Side-chain choices for a nanobody against a DUF7768 protein

The target is a bacterial DUF7768 domain-containing protein, possibly represented here by a single domain. The site spans a helix, neighbouring loops and strands, and the end of the chain.

Target sequence: MRKKVFICSPFRGDMEGNVRKAAAYSRMAVEEGHLPIAPHLLFPQFLNEGIEEERRLGIAMGMELLKGCDEVWVFGEATEGMAAEIAYATEQGKEIIFK

Starting nanobody: QVQLVESGGALVQPGGSLRLSCAASGFTDSILLTRWYRQAPGKEREWVAAIVYAGDVTTYEDSVKGRFTISRDDARNTVYLQMNSLKPEDTAVYYCAAVSSRDVGVTVTRNGAPHWGQGTQVTVSS

Backbone model:
Amino acid sequence: MRKKVFICSPFRGDMEGNVRKAAAYSRMAVEEGHLPIAPHLLFPQFLNEGIEEERRLGIAMGMELLKGCDEVWVFGEATEGMAAEIAYATEQGKEIIFK
Amino acid sequence: QVQLVESGGALVQPGGSLRLSCAASGFTDSILLTRWYRQAPGKEREWVAAIVYAGDVTTYEDSVKGRFTISRDDARNTVYLQMNSLKPEDTAVYYCAAVSSRDVGVTVTRNGAPHWGQGTQVTVSS
Repeated sequence: MRKKVFICSPFRGDMEGNVRKAAAYSRMAVEEGHLPIAPHLLFPQFLNEGIEEERRLGIAMGMELLKGCDEVWVFGEATEGMAAEIAYATEQGKEIIFK
Repeated sequence: QVQLVESGGALVQPGGSLRLSCAASGFTDSILLTRWYRQAPGKEREWVAAIVYAGDVTTYEDSVKGRFTISRDDARNTVYLQMNSLKPEDTAVYYCAAVSSRDVGVTVTRNGAPHWGQGTQVTVSS
């Protein structure tokens, strides 16, 4: 089975630019033979970031996906959201690669 | 040129407290993450606690939650591990490890990191 890789990268701020970057990062994982998991490419299709309850749900579901991953790839400067993901990855014993 | 120096290890009785320090030098850029690890004789090195500098987000291994607290002093470029209610099973050499914004391709694992100090011995014994 393919190694599952959680894509940890910025989302808020320049959302269009950050989505394009996240897609490129996910492609990088595919090119290395891995299965990329990028919640910030998926969840905005059906969750509204501007609704606090939905933002919290997206964060919680993202952590559930991270728990199922083999490793975490960190791109760019850590935001507060990324910091939470890195801390959780540490708690779950995941290998973390800073790209 | 990057250097991490642990200090504060000592012999203490069960129930005692210690504060470990991890002083970083030679970093010309921002530190992103500092972790504490420990290694008991004959065992693999294990992760204990971490602080992610963006937002000062902390996390702990289950057996130390509520007893250990990681913190940092940005002005002194030092991370602390406050260890309370120490138990004999906390006996180990404690190491810190750090990742900076200029470390490219760096991998951090449960029992491995790219930059280590020499460690400081903590012994909990009656």

All structures and outcomes here are computed, so each change in binding is a prediction rather than a measurement. Numbering runs sequentially along each chain and follows no antibody scheme. Replacements are always in the nanobody.

In the starting design, which is the first lead, the CDR3 loop pairs backbone to backbone with the target strand from Ile96 to Phe98. CDR2 rests on the target helix around Ala83 and Ala87, while CDR1 reaches both helix and strand.

Problem 1. What follows from isoleucine in place of Val52 in CDR2, with serine in place of Arg102 and arginine in place of Val106 in CDR3?

Solution. This mutant is expected to hurt binding greatly. Val52 fits against target Ala83, Ile86 and Ala87, Val106 makes a backbone hydrogen bond with target Phe98, and Arg102 has no lasting contact. The mutant cannot be placed reliably, so the cause is unresolved. The starting design stays.

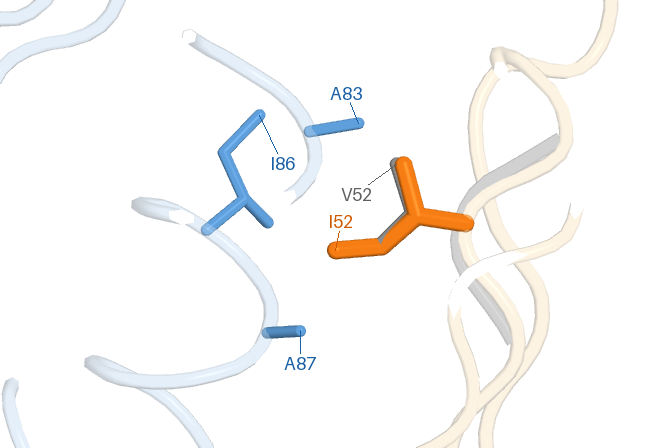
Isoleucine (orange) in place of Val52 (gray), overlaid on the earlier pose beside target Ala83, Ile86 and Ala87 (blue). Only one of the repeated predictions is pictured each time, with dashes for its possible hydrogen bonds; only those that persist from model to model count as bonds in the text.

Problem 2. What if isoleucine in place of Val52 and arginine in place of Val106 come with phenylalanine in place of CDR3's Ala113?

Solution. Again the set is expected to hurt badly. Ala113 makes no consistent contact, and no dependable complex emerges. Suspicion falls on the two shared replacements, though neither is isolated.

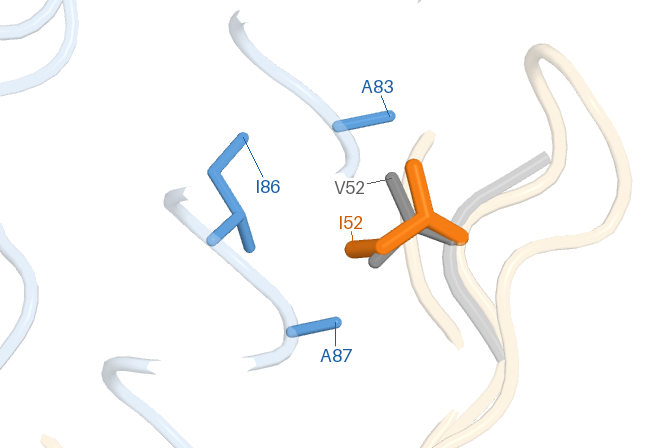
Isoleucine in place of Val52, overlaid on the earlier pose near target Ala83, Ile86 and Ala87.

Problem 3. How does a mutant fare with valine in place of Leu32 in CDR1, plus leucine in place of Val99 and lysine in place of Arg110 in CDR3?

Solution. These are expected to hurt severely. Val99 lies against target Phe98, Leu32 grazes that ring, and Arg110 brushes target Gln92 and Gly93. The mutant's position is uncertain. Since each replacement keeps its chemical class, shape may matter here.

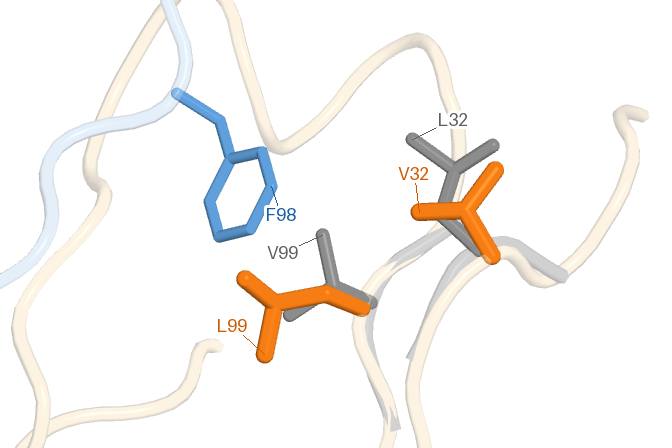
Valine in place of Leu32 and leucine in place of Val99, overlaid on the earlier pose around target Phe98.

Problem 4. What about isoleucine in place of Leu32, alanine in place of Val106 and leucine in place of CDR3's Val108?

Solution. The combination is expected to hurt greatly. Val106 and Val108 form backbone hydrogen bonds with target Phe98 and Ile96, respectively, and Val108 and Leu32 flank that phenylalanine. Valine favors extended strands, so losing both could weaken the pairing, but there is no trustworthy pose to check.

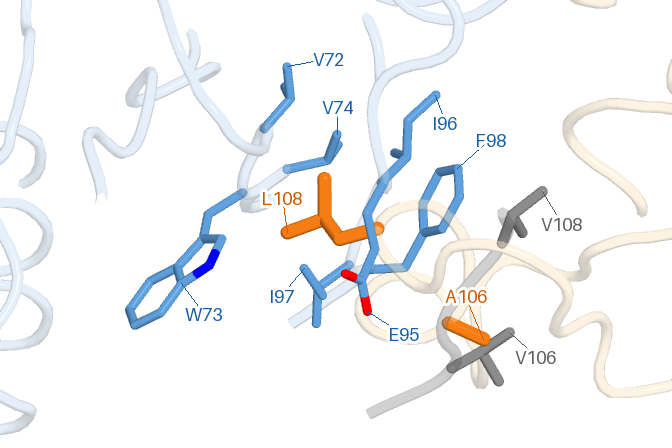
Leucine in place of Val108 and alanine in place of Val106, overlaid on the earlier pose along target Glu95 to Phe98.

Problem 5. What results from valine in place of Ala54 in CDR2, with phenylalanine in place of Asp103 and asparagine in place of Val104 in CDR3?

Solution. Together they are expected to help greatly, and this mutant becomes the current lead. Ala54 touched only target Ala78, whereas valine also reaches target Thr79, Glu80 and Ala83. Asp103 skimmed target Phe98, whereas phenylalanine settles against target Val74, Phe75, Phe98 and Lys99. Position 104 only grazes the target either way. Covering more nonpolar surface probably explains the gain, though no single replacement can take the credit.

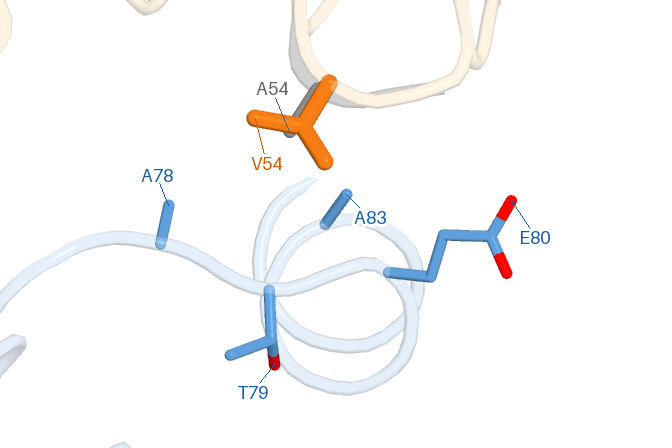
Valine in place of Ala54, with target Ala78, Thr79, Glu80 and Ala83.

Problem 6. What does arginine in place of Val106 do alone?

Solution. It is expected to hurt severely. Valine paired with the backbone of target Phe98, and with arginine no reliable pose remains. A long, charged side chain may unsettle that pairing, which could also account for the first two mutants.

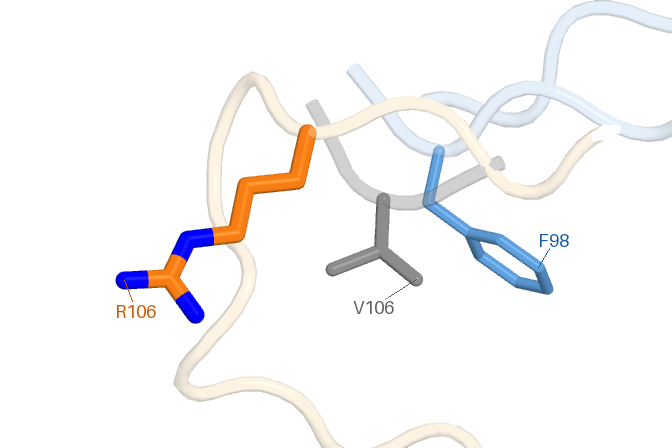
Arginine in place of Val106, with target Phe98.

Problem 7. How about histidine in place of Leu33 in CDR1, glycine in place of Ala50 in CDR2 and leucine in place of Asn104?

Solution. This trio is expected to hurt badly. Leu33 presses on target Phe98, Asn104 skims it, and Ala50 lightly meets target Thr90. Added polarity beside the ring or a looser backbone could be responsible, but the modelled complex is too uncertain to tell.

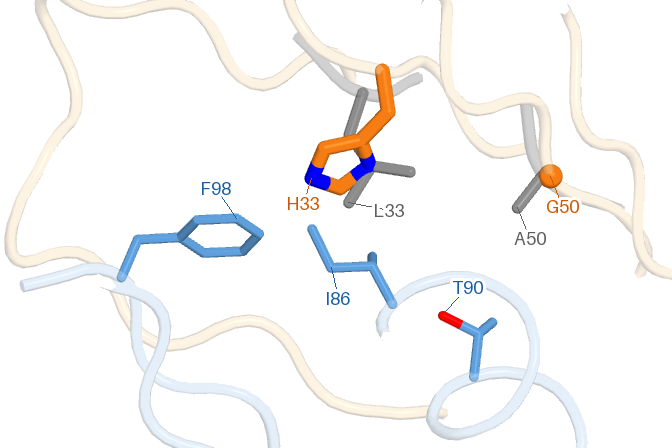
Histidine in place of Leu33 and glycine in place of Ala50, with target Ile86, Thr90 and Phe98.

Problem 8. What is the effect of leucine in place of Arg35 in CDR1?

Solution. Leucine is expected to help, and it joins the current lead. Arginine leaned on target Thr90 and hydrogen-bonded to it, while leucine hardly reaches it. Nanobody Val108 also shifts its packing from target Ile96 to Phe98. The contacts do not readily explain the gain; perhaps partly burying arginine's charge cost more than its hydrogen bond repaid.

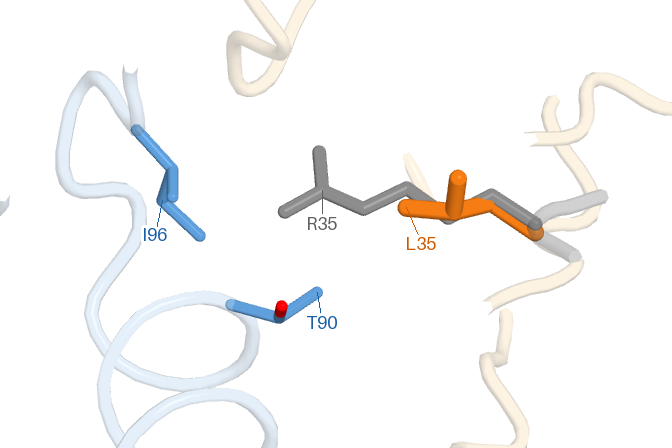
Leucine in place of Arg35, with target Thr90 and Ile96.

Problem 9. How does histidine in place of Thr59 in CDR2 compare?

Solution. It is expected to hurt greatly, so threonine stays. Both residues touch target Ala87 and hydrogen-bond to target Glu91, and histidine adds packing against target Tyr88 and Glu91. These contacts leave the loss unexplained, although a rigid ring may sit awkwardly on the helix.

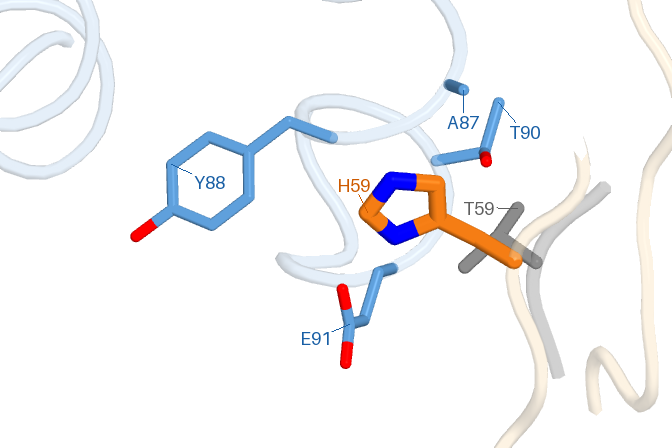
Histidine in place of Thr59, with target Ala87, Tyr88, Thr90 and Glu91.

Problem 10. What happens with phenylalanine in place of Val108?

Solution. The larger side chain is expected to hurt badly. It keeps valine's backbone bond to target Ile96 and contact with target Phe98, and adds packing against that isoleucine. However, nanobody Phe103 loses target Val74 and Lys99, and nanobody Leu32 loses target Ala78. Bulk here seems to disturb the fit elsewhere.

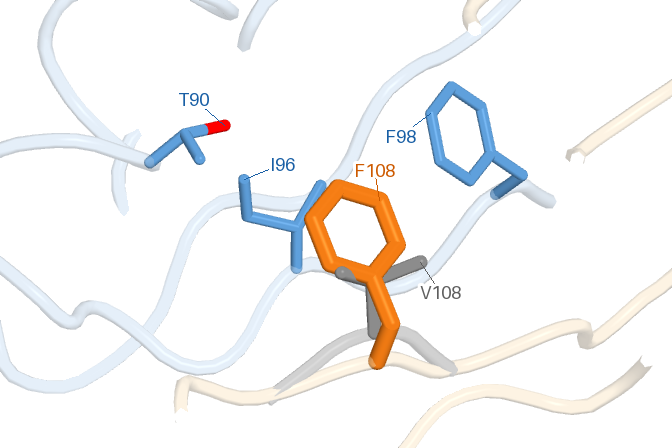
Phenylalanine in place of Val108, with target Thr90, Ile96 and Phe98.

Problem 11. What comes of arginine in place of Leu35, alanine in place of Val54 and aspartate in place of Phe103?

Solution. These reversions are expected to hurt greatly. Arginine regains its hydrogen bond to target Thr90, but alanine reaches only target Ala78 and aspartate merely brushes target Phe98. Only Asn104 still differs from the start, which suggests that it does not carry the earlier gains alone.

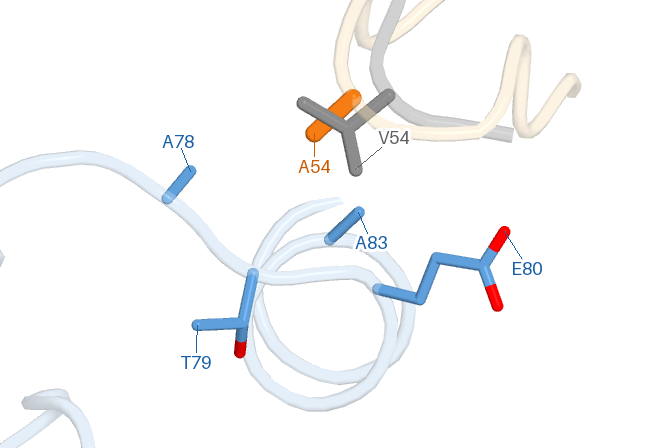
Alanine in place of Val54, with target Ala78, Thr79, Glu80 and Ala83.

Problem 12. What about glutamate in place of Thr59, with glycine in place of Phe103 and tyrosine in place of Gly105 in CDR3?

Solution. The mutant is expected to hurt severely. Glutamate loses threonine's hydrogen bond to target Glu91, which also loses its salt bridge with nanobody Lys65 and ends up near nanobody Asp62. Glycine gives up the ring's packing, while tyrosine keeps the backbone bond to target Phe98 and adds contact with target Lys99. Charge repulsion and lost nonpolar contact may both contribute.

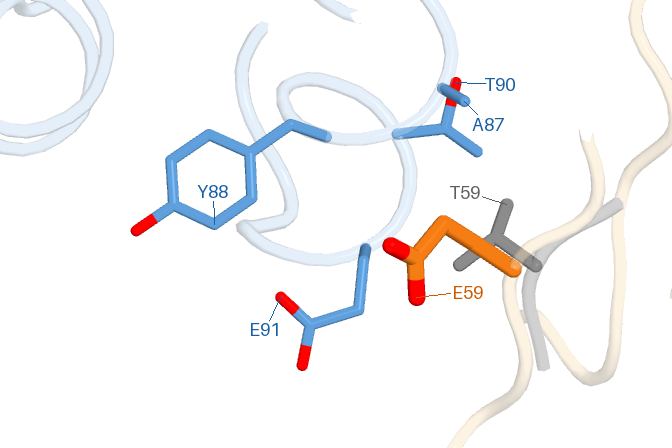
Glutamate in place of Thr59, with target Ala87, Tyr88, Thr90 and Glu91.

Problem 13. How does arginine in place of Val108 fare?

Solution. It is expected to hurt. Arginine gains a salt bridge with target Glu95 but leaves target Phe98, and the backbone bond to target Ile96 passes to nanobody Thr107. Nanobody Leu32, Leu33 and Phe103 all lose some packing. The new charge pair apparently cannot repay this rearrangement.

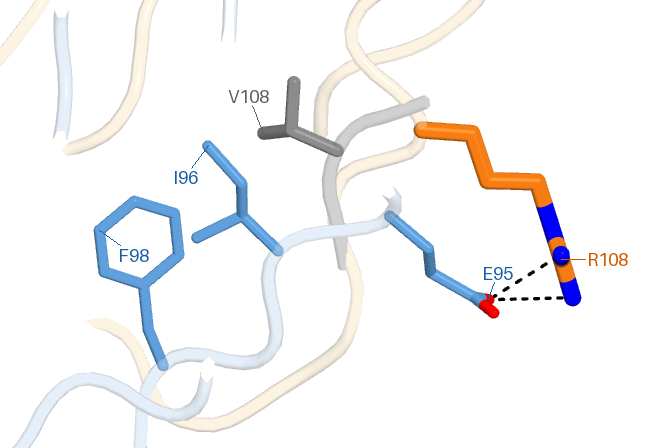
Arginine in place of Val108, with target Glu95, Ile96 and Phe98.

Problem 14. Within CDR3, what follows from phenylalanine in place of Gly105, alanine in place of Val106 and histidine in place of Thr107?

Solution. Rewriting this stretch is expected to hurt greatly. Gly105 and Val106 bond to the backbone of target Phe98, and Thr107 lies against target Glu95 and Ile97. No convincing pose survives, perhaps because the strand pairing is disrupted.

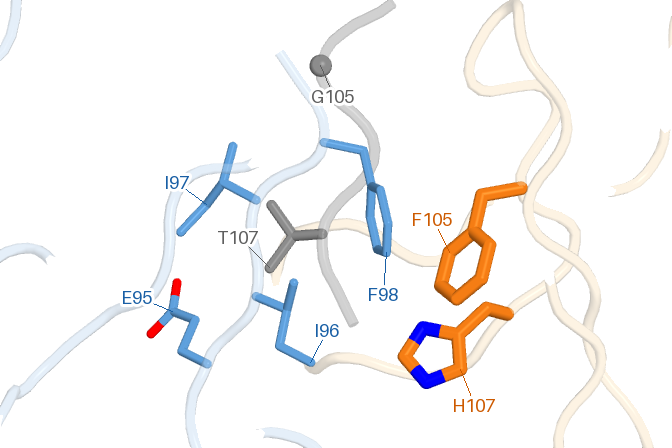
Histidine in place of Thr107 and phenylalanine in place of Gly105, overlaid on the earlier pose along target Glu95 to Phe98.

Problem 15. What does aspartate in place of Val52 do?

Solution. Aspartate is expected to hurt severely, and the mutant has no dependable placement. Valine covers target Ala83, Ile86 and Ala87. Those nonpolar side chains offer a carboxylate no partner, so burying one there is probably costly.

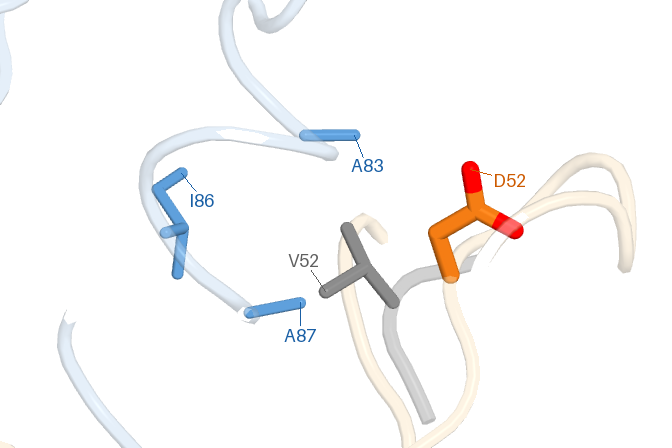
Aspartate in place of Val52, with target Ala83, Ile86 and Ala87.

Problem 16. What results from glycine in place of Leu32, alanine in place of Val106 and leucine in place of Arg110?

Solution. The set is expected to hurt. Glycine loses leucine's contacts with target Ala78 and Phe98, and nanobody Val54 and Phe103 lose some packing. Alanine keeps the backbone bond to target Phe98 and also rests against it, while Leu110 meets target Gly93 more fully than arginine did. Removing Leu32 is a plausible cause, but it is not isolated.

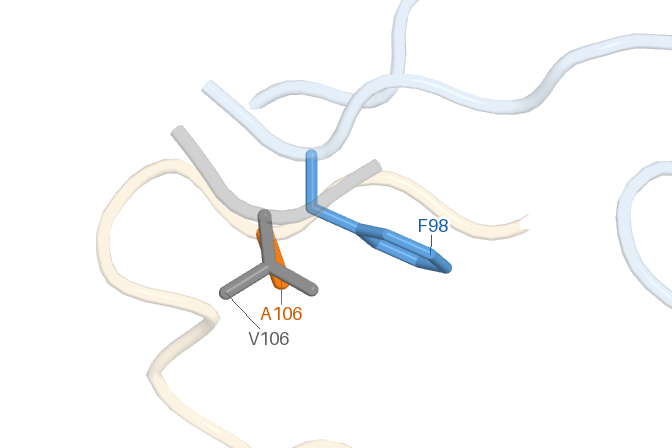
Alanine in place of Val106, with target Phe98.

Problem 17. How does lysine in place of Thr59 compare?

Solution. Binding is expected to stay about the same, and the current lead keeps threonine. Lysine still touches target Ala87 and trades the hydrogen bond to target Glu91 for a salt bridge. The cost of restraining and desolvating lysine may cancel that attraction.

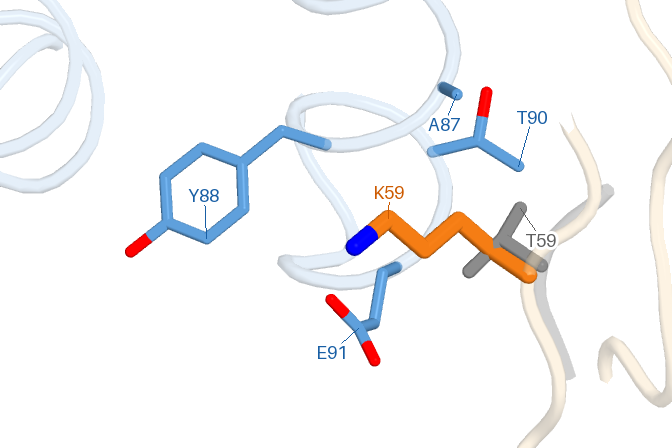
Lysine in place of Thr59, with target Ala87, Tyr88, Thr90 and Glu91.

The best design overall is the mutant from Problem 8, predicted to bind far better than the start. It carries leucine in place of Arg35, valine in place of Ala54, phenylalanine in place of Asp103 and asparagine in place of Val104.

Final nanobody: QVQLVESGGALVQPGGSLRLSCAASGFTDSILLTLWYRQAPGKEREWVAAIVYVGDVTTYEDSVKGRFTISRDDARNTVYLQMNSLKPEDTAVYYCAAVSSRFNGVTVTRNGAPHWGQGTQVTVSS

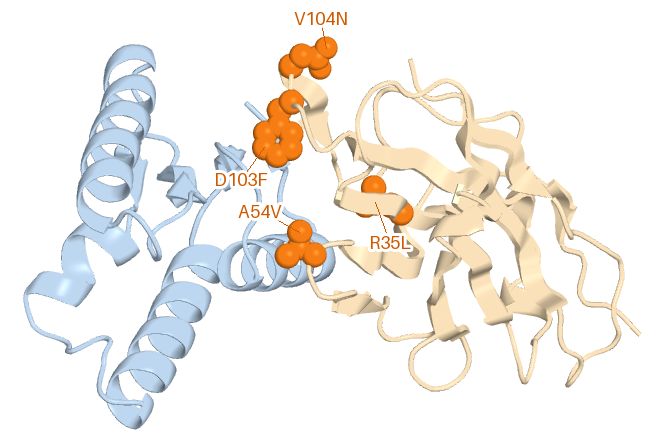
The final complex, with the target pale blue, the nanobody pale orange and side chains that differ from the start as orange spheres.

Against this target, the predictions favor a CDR3 whose Gly105 to Val108 stretch pairs with target Ile96 to Phe98, with compact valines at nanobody positions 106 and 108. They favor surrounding target Phe98 with the nanobody's nonpolar Leu32, Leu33 and Val99. An aromatic Phe103 reaching target Val74 and Phe75 is favored jointly with Val54 covering target Ala78 to Glu80.

Along the helix, the predictions favor nonpolar Val52, leucine over arginine at 35, and threonine or lysine at 59, with framework Trp47 and Lys65 meeting target Glu91. They disfavor aspartate at nanobody position 52, histidine and possibly glutamate at 59, arginine at 106, and phenylalanine or arginine at 108, where added contacts come with lost packing elsewhere.